The binder covers a largely hydrophobic surface of a PepSY domain-containing protein from Enterobacterales. The surface is built from strands and neighboring loops, with the end of a helix on one side and charged residues around the rim. The binder is a nanobody, numbered sequentially along its chain, as is the target.

Target sequence: MKKVFLITALSLGIVATANAAYISGDYPVCISENAFDRLHTAASHDDKEAVAKLMQTECLFLKEGFPIEKVVSQGWTSGVAHVKVYVKGSGEIIDVWTNSENLKSGKK

Starting nanobody: EVQLQASGGGLVQAGGSLRLSCAASRSIAGLFIVGWYRQAPGKQRELVASIIAQVRTKYPDSVKGRFAISRDNAENTVYLQMNSLKPEDTAVYYCNTVDGDGDSFWGQGTQVTVSS

All structures and binding changes here are computed from predicted interfaces, and none is measured. Each step is compared with the baseline, the best design up to that point.

## Step 1: position 32

The mutation is F to I at position 32, in CDR1, where the ring sits among target L60, L62, F66, V85, V87 and I94. When it is modeled, the complex is destabilized. No reliable pose emerges. Isoleucine is hydrophobic, but probably too short to span this cluster.

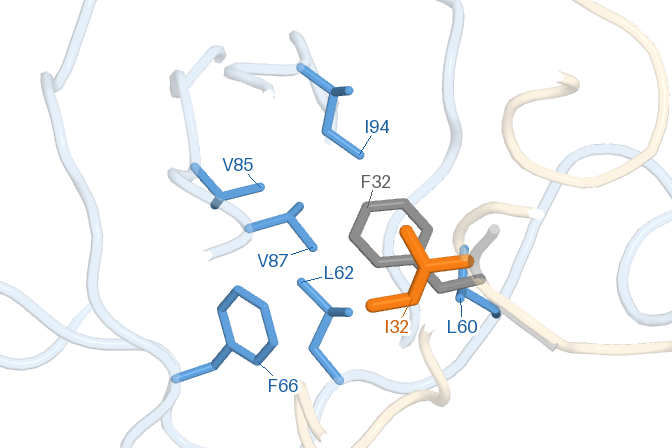
F to I at position 32 among target L60, L62, F66, V85, V87 and I94, with the old side chain gray, the new one orange and target residues blue. In every panel, a dashed line is a polar contact in that particular model; the description keeps to bonds found in a majority of the models.

## Step 2: positions 32 and 56

F to V at position 32 is paired with R to H at position 56, in CDR2. F32 occupies the hydrophobic cluster, while R56 lies against target I31 and hydrogen-bonds to its backbone. The variant's predicted binding underperforms the baseline. Its placement is uncertain, and either shortened side chain could be responsible.

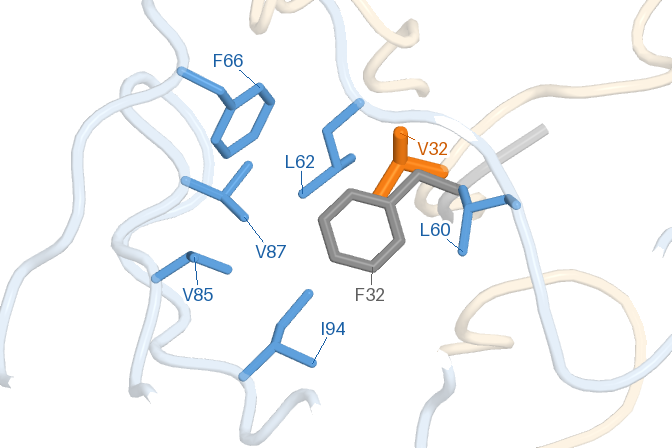
F to V at position 32, with target L60, L62, F66, V85, V87 and I94.

## Step 3: positions 101 and 102

Two CDR3 residues change: D to Y at position 101, which rests against target K63, and G to L at position 102, which grazes target F66. With both, the binder is predicted to hold the target much less firmly. There is no dependable pose. Added bulk or lost charge may disturb the loop, but the two effects cannot be separated.

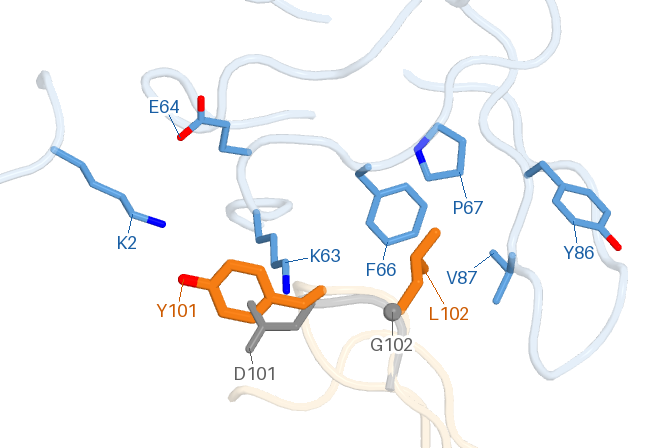
D to Y at position 101 and G to L at position 102, overlaid on the baseline pose near target K63, E64, F66 and P67.

## Step 4: position 32

F to A at position 32 removes the ring lying between the target's loop residues L60, L62 and F66 and its strands. Once it is introduced, the nanobody becomes a far weaker binder in the model. It cannot be placed reliably, and a lone methyl group presumably leaves the cluster unfilled.

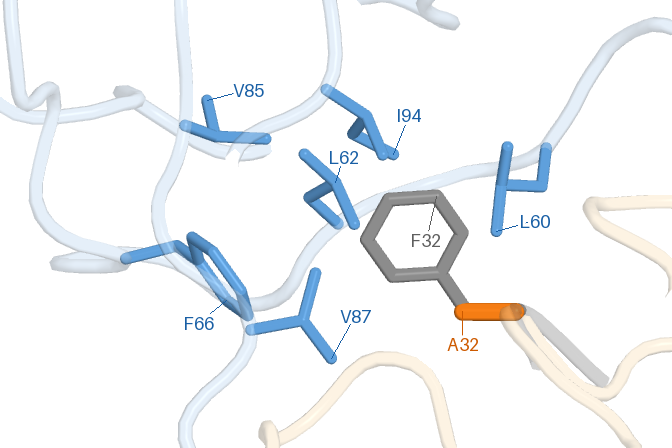
F to A at position 32, with target L60, L62, F66, V85, V87 and I94.

## Step 5: position 33

Here I to L at position 33 is examined, at a CDR1 site touching target V87. Predicted binding is enhanced, and the variant becomes the baseline. L33 keeps V87 and also reaches target E92 and I94, although binder Q54 loses its hydrogen bond to the target Q56 backbone. Branching farther from the backbone probably lets leucine cover more of the strands.

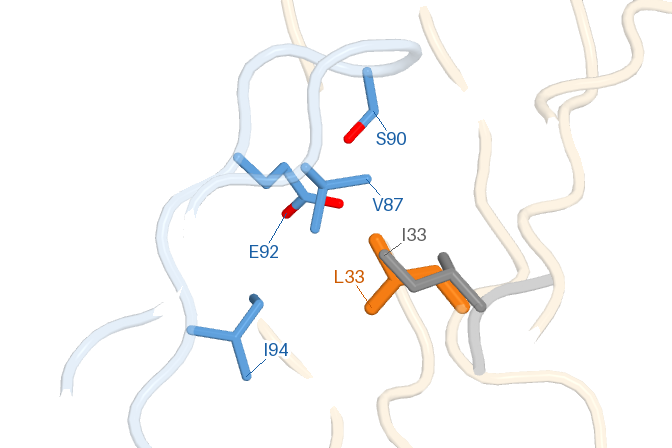
I to L at position 33, with target V87, S90, E92 and I94.

## Step 6: position 32

F to L at position 32 puts an aliphatic side chain in place of the ring in the target's hydrophobic cluster. The variant is predicted to bind less strongly. L32 retains target L60, L62, F66 and I94 but misses V85 and V87, and binder L33 loses V87 and I94. The ring seems both to fill the site and to help seat its neighbor.

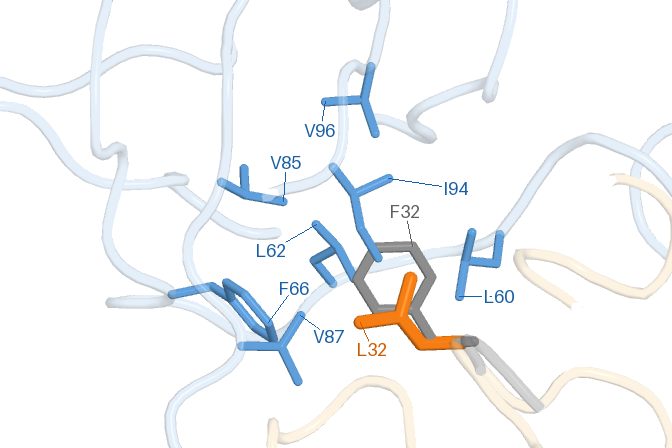
F to L at position 32, with target L60, L62, F66, V85, V87, I94 and V96.

## Step 7: position 33

L to V at position 33 shortens the side chain touching target V87, E92 and I94. The modeled complex is about as stable as before, and leucine stays. V33 reaches only V87, but binder Y37 gains contact with target S90, including a hydrogen bond to its backbone, and binder Q54 regains its bond to target Q56. These gains may offset the lost coverage.

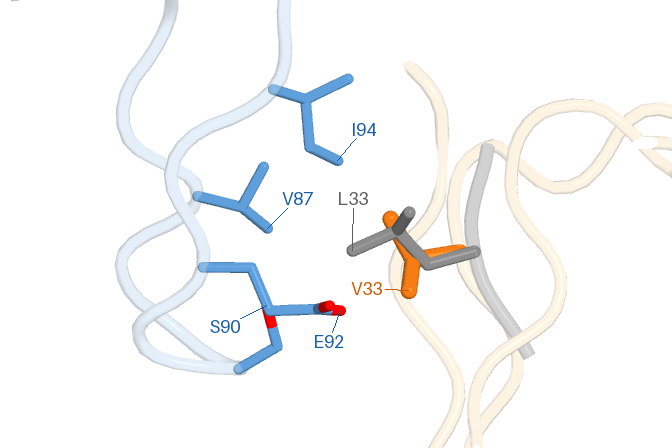
L to V at position 33, with target V87, S90, E92 and I94.

## Step 8: position 53

The mutation is A to I at position 53, a CDR2 residue touching target I31. The variant's computed binding outperforms the baseline, which it replaces. I53 adds target E58, C59 and L60, while binder F32 gains target V96 and binder Q54 recovers its bond to target Q56. The larger hydrophobic side chain likely fills space left open at the helix end.

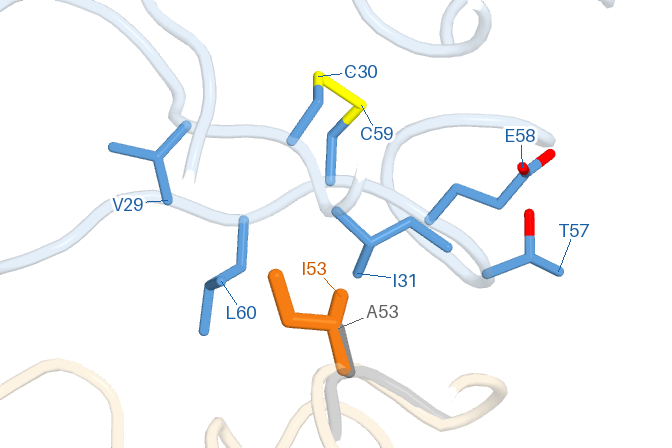
A to I at position 53, with target I31, E58, C59 and L60.

## Step 9: position 102

G to E at position 102 adds a charge where the binder only brushes target F66. With it, the binder is expected to hold the target far less firmly. E102 forms a salt bridge with target K88, but the pose shifts. Binder F32 loses target V96, and L33 loses target E92 and I94. The ion pair and new contacts elsewhere apparently fail to repay the disturbed packing.

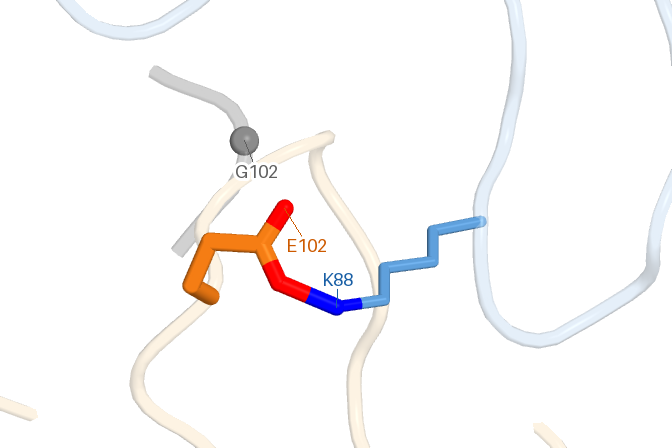
G to E at position 102 beside target K88, with the old binder overlaid on the new pose.

## Step 10: position 101

D to V at position 101 removes the acidic group next to target K63. The nanobody becomes a much weaker predicted binder, with no trustworthy pose. Aspartate may suit the nearby lysine or support the shape of CDR3, though the contacts do not settle this.

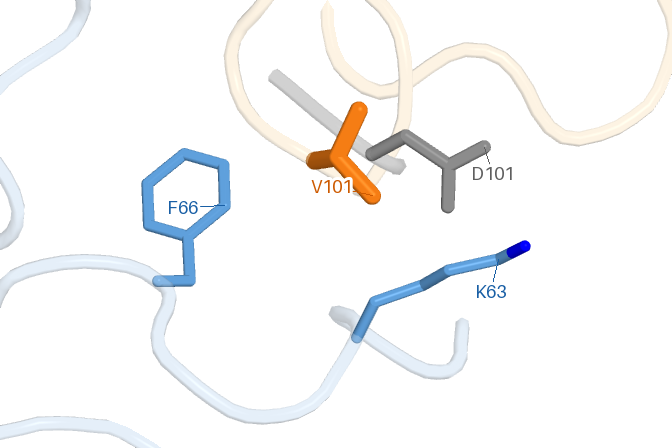
D to V at position 101, with target K63 and F66.

## Step 11: position 33

L to W at position 33 enlarges the residue lying across target V87, E92 and I94. Modeled binding is diminished. W33 keeps those partners and adds target S90, but binder K58 loses its salt bridge to target E92 and binder F32 loses target V96. Despite some new hydrogen bonds elsewhere, the indole appears too bulky to leave its neighbors undisturbed.

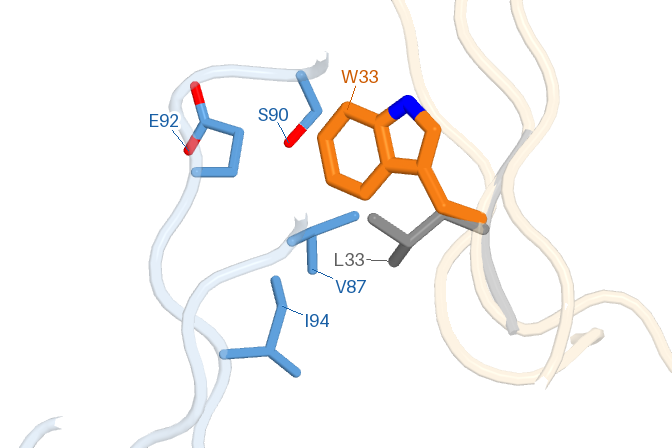
L to W at position 33, with target V87, S90, E92 and I94.

## Step 12: positions 53 and 58

I to W at position 53 accompanies K to Y at position 58, both in CDR2. I53 fits against target I31, E58, C59 and L60, and K58 pairs with target E92. The variant is expected to bind much less strongly. Its pose is unresolved, so crowding at the helix end and loss of the salt bridge both remain possible causes.

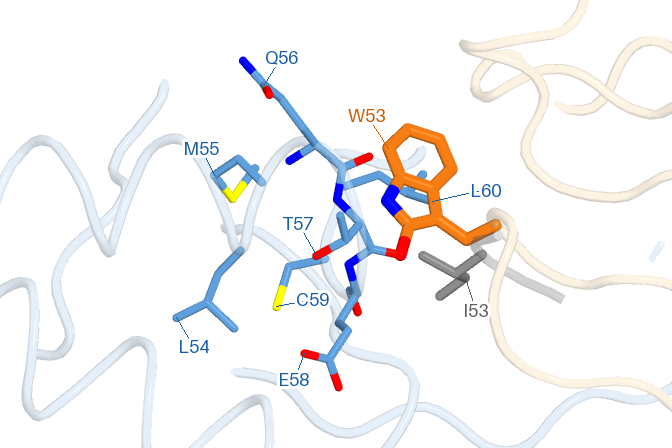
I to W at position 53, with target Q56, T57, E58, C59 and L60.

## Step 13: position 32

F to V at position 32 is tested alone, replacing a ring whose contacts now extend to target V96. When it is modeled, the complex is greatly destabilized. V32 touches only target L60, and binder L33 loses target V87 and I94. Valine seems too small to keep CDR1 seated on the strands.

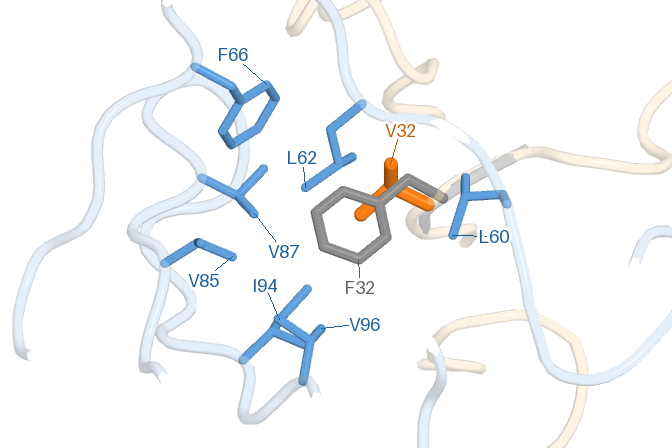
F to V at position 32, with target L60, L62, F66, V85, V87, I94 and V96.

## Step 14: positions 100 and 102

G to A at position 100 is combined with G to M at position 102. G100 makes a backbone-to-backbone hydrogen bond with target K63, and G102 skims target F66. Predicted binding surpasses the baseline, and both mutations are carried forward. A100 keeps the bond and adds target L62, while M102 lies along target G65 and F66. In CDR2, Q54 trades its bond to target Q56 for one to T57, and K58 gains one to the target I93 backbone. Added nonpolar coverage of the loop is a plausible cause, but neither mutation can be credited alone.

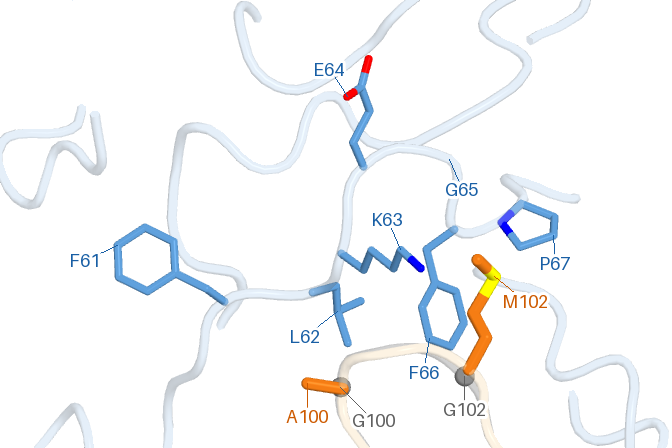
G to A at position 100 and G to M at position 102, with target L62, K63, G65 and F66.

## Step 15: positions 31 and 56

The mutations are L to A at position 31 and R to K at position 56. Binder L31, in CDR1, hardly reaches target L60, while R56 leans on target I31 and hydrogen-bonds to the backbones of I31 and D95. With both, the binder holds the target about as firmly in the model, and the baseline stands. A31 remains peripheral, and K56 keeps the I31 interactions but not the D95 bond, which may contribute little.

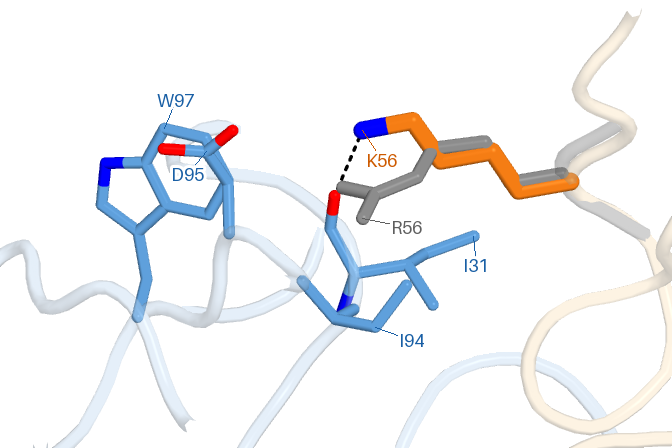
R to K at position 56, with target I31, I94, D95 and W97.

## Step 16: positions 52 and 55

CDR2 receives I to D at position 52 and V to D at position 55. I52 contacts target I31 and I94, and V55 lightly touches target I31, T57 and E58. The nanobody becomes a far weaker binder by prediction, without a credible pose. Carboxylates likely suit neither the hydrophobic surface nor the nearby target E58, though their separate costs are unknown.

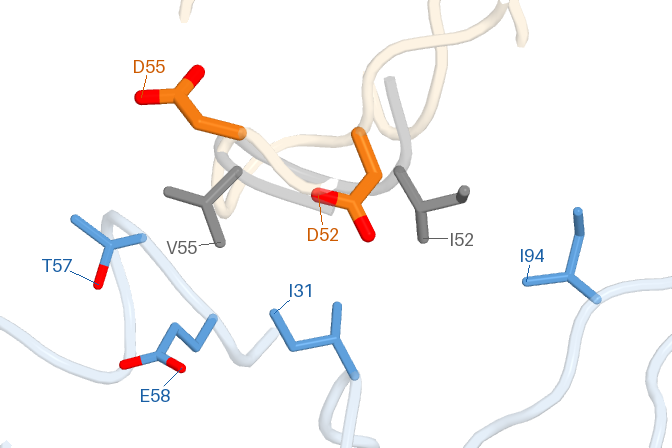
I to D at position 52 and V to D at position 55, overlaid on the baseline pose with target I31, T57, E58 and I94.

## Step 17: positions 54 and 100

Here Q to N at position 54 is examined with A to S at position 100. Q54 rests on target T57 and shares a backbone hydrogen bond with it, while A100 touches target L62 and bonds to K63. Computed binding is sharply diminished. S100 keeps the same contacts, and N54 bonds to the target Q56 and T57 backbones. However, binder L33 loses target V87 and I94, and K58 loses target I93. These more distant losses may account for the decline.

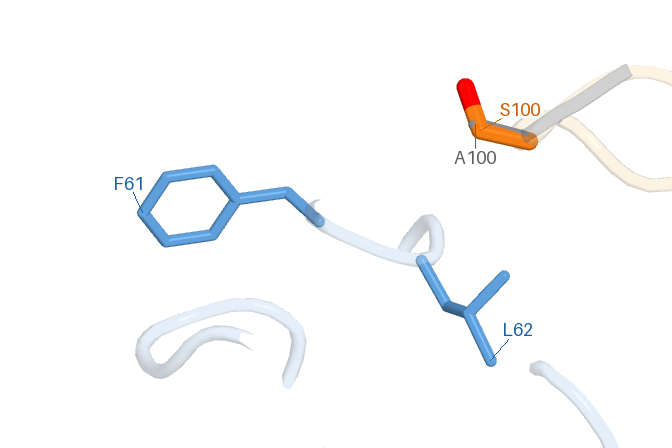
A to S at position 100, with target F61 and L62.

## Step 18: position 56

R to K at position 56 is tested alone, at the residue bonded to the target I31 and D95 backbones. The variant is predicted to bind about as strongly, and arginine stays. K56 again keeps only I31, and binder Y37 picks up target E92. Either long, basic side chain appears adequate.

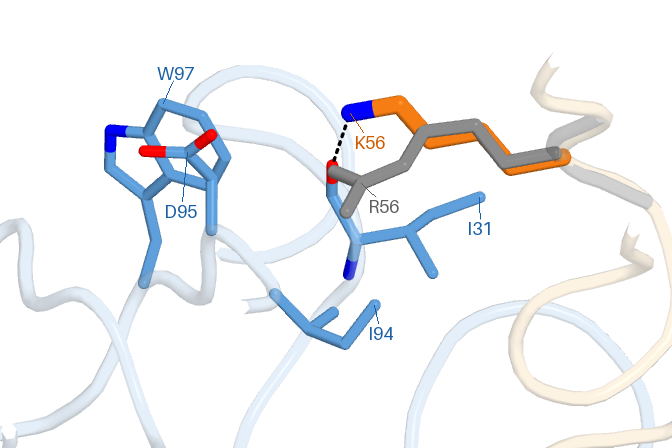
R to K at position 56, with target I31, I94, D95 and W97.

## Step 19: position 54

Q to N at position 54 is tested alone, shortening the side chain against target T57. The modeled complex is destabilized, so glutamine is retained. N54 bonds to the target Q56 and T57 backbones, but binder L33 loses target V87 and K58 loses target I93. The shorter amide may pull the binder toward the helix at the strands' expense. The larger drop in step 17 suggests that serine at position 100, beside hydrophobic target L62, carries a further cost.

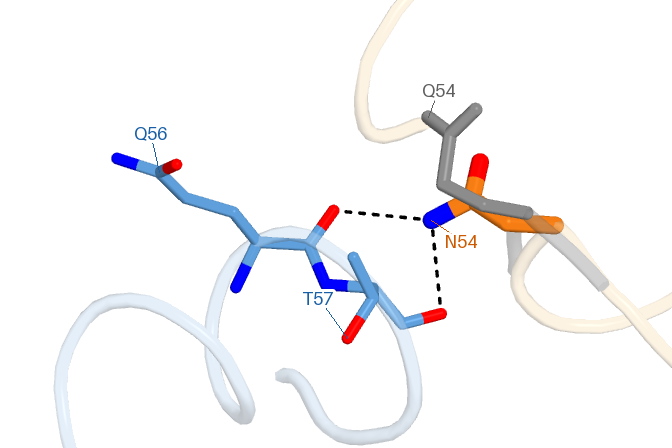
Q to N at position 54, with target Q56 and T57.

## What the target favors

The best design comes from step 14 and carries I to L at position 33, A to I at position 53, G to A at position 100 and G to M at position 102. Its interface is modeled with confidence, and its predicted binding is far better than that of the start.

Final nanobody: EVQLQASGGGLVQAGGSLRLSCAASRSIAGLFLVGWYRQAPGKQRELVASIIIQVRTKYPDSVKGRFAISRDNAENTVYLQMNSLKPEDTAVYYCNTVDADMDSFWGQGTQVTVSS

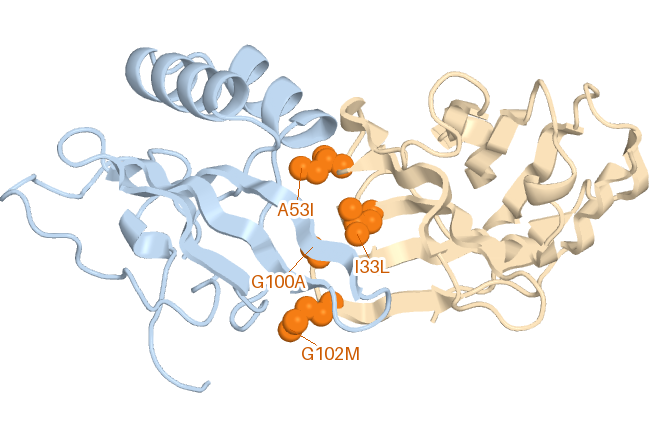
The whole final complex, with the target pale blue, the binder pale orange and side chains that differ from the start as orange spheres.

The predictions favor phenylalanine at binder position 32, in the cluster formed by target L60, L62, F66, V85, V87, I94 and V96. Every smaller replacement tested does worse. Medium aliphatic side chains suit the surrounding sites: leucine or valine at 33 on the strands, isoleucine at 53 by the helix end, and the original isoleucine at 52. In CDR3, alanine at 100 and methionine at 102 are favored as a pair along the target loop from L62 to F66.

At the rim, the predictions support keeping glutamine at 54, arginine or lysine at 56 and aspartate at 101. Lysine at 58 pairs with target E92, though it is never changed alone. They argue against tryptophan at 33, glutamate at 102, paired aspartates at 52 and 55, and more generally any new contact gained at the cost of the hydrophobic packing of positions 32 and 33.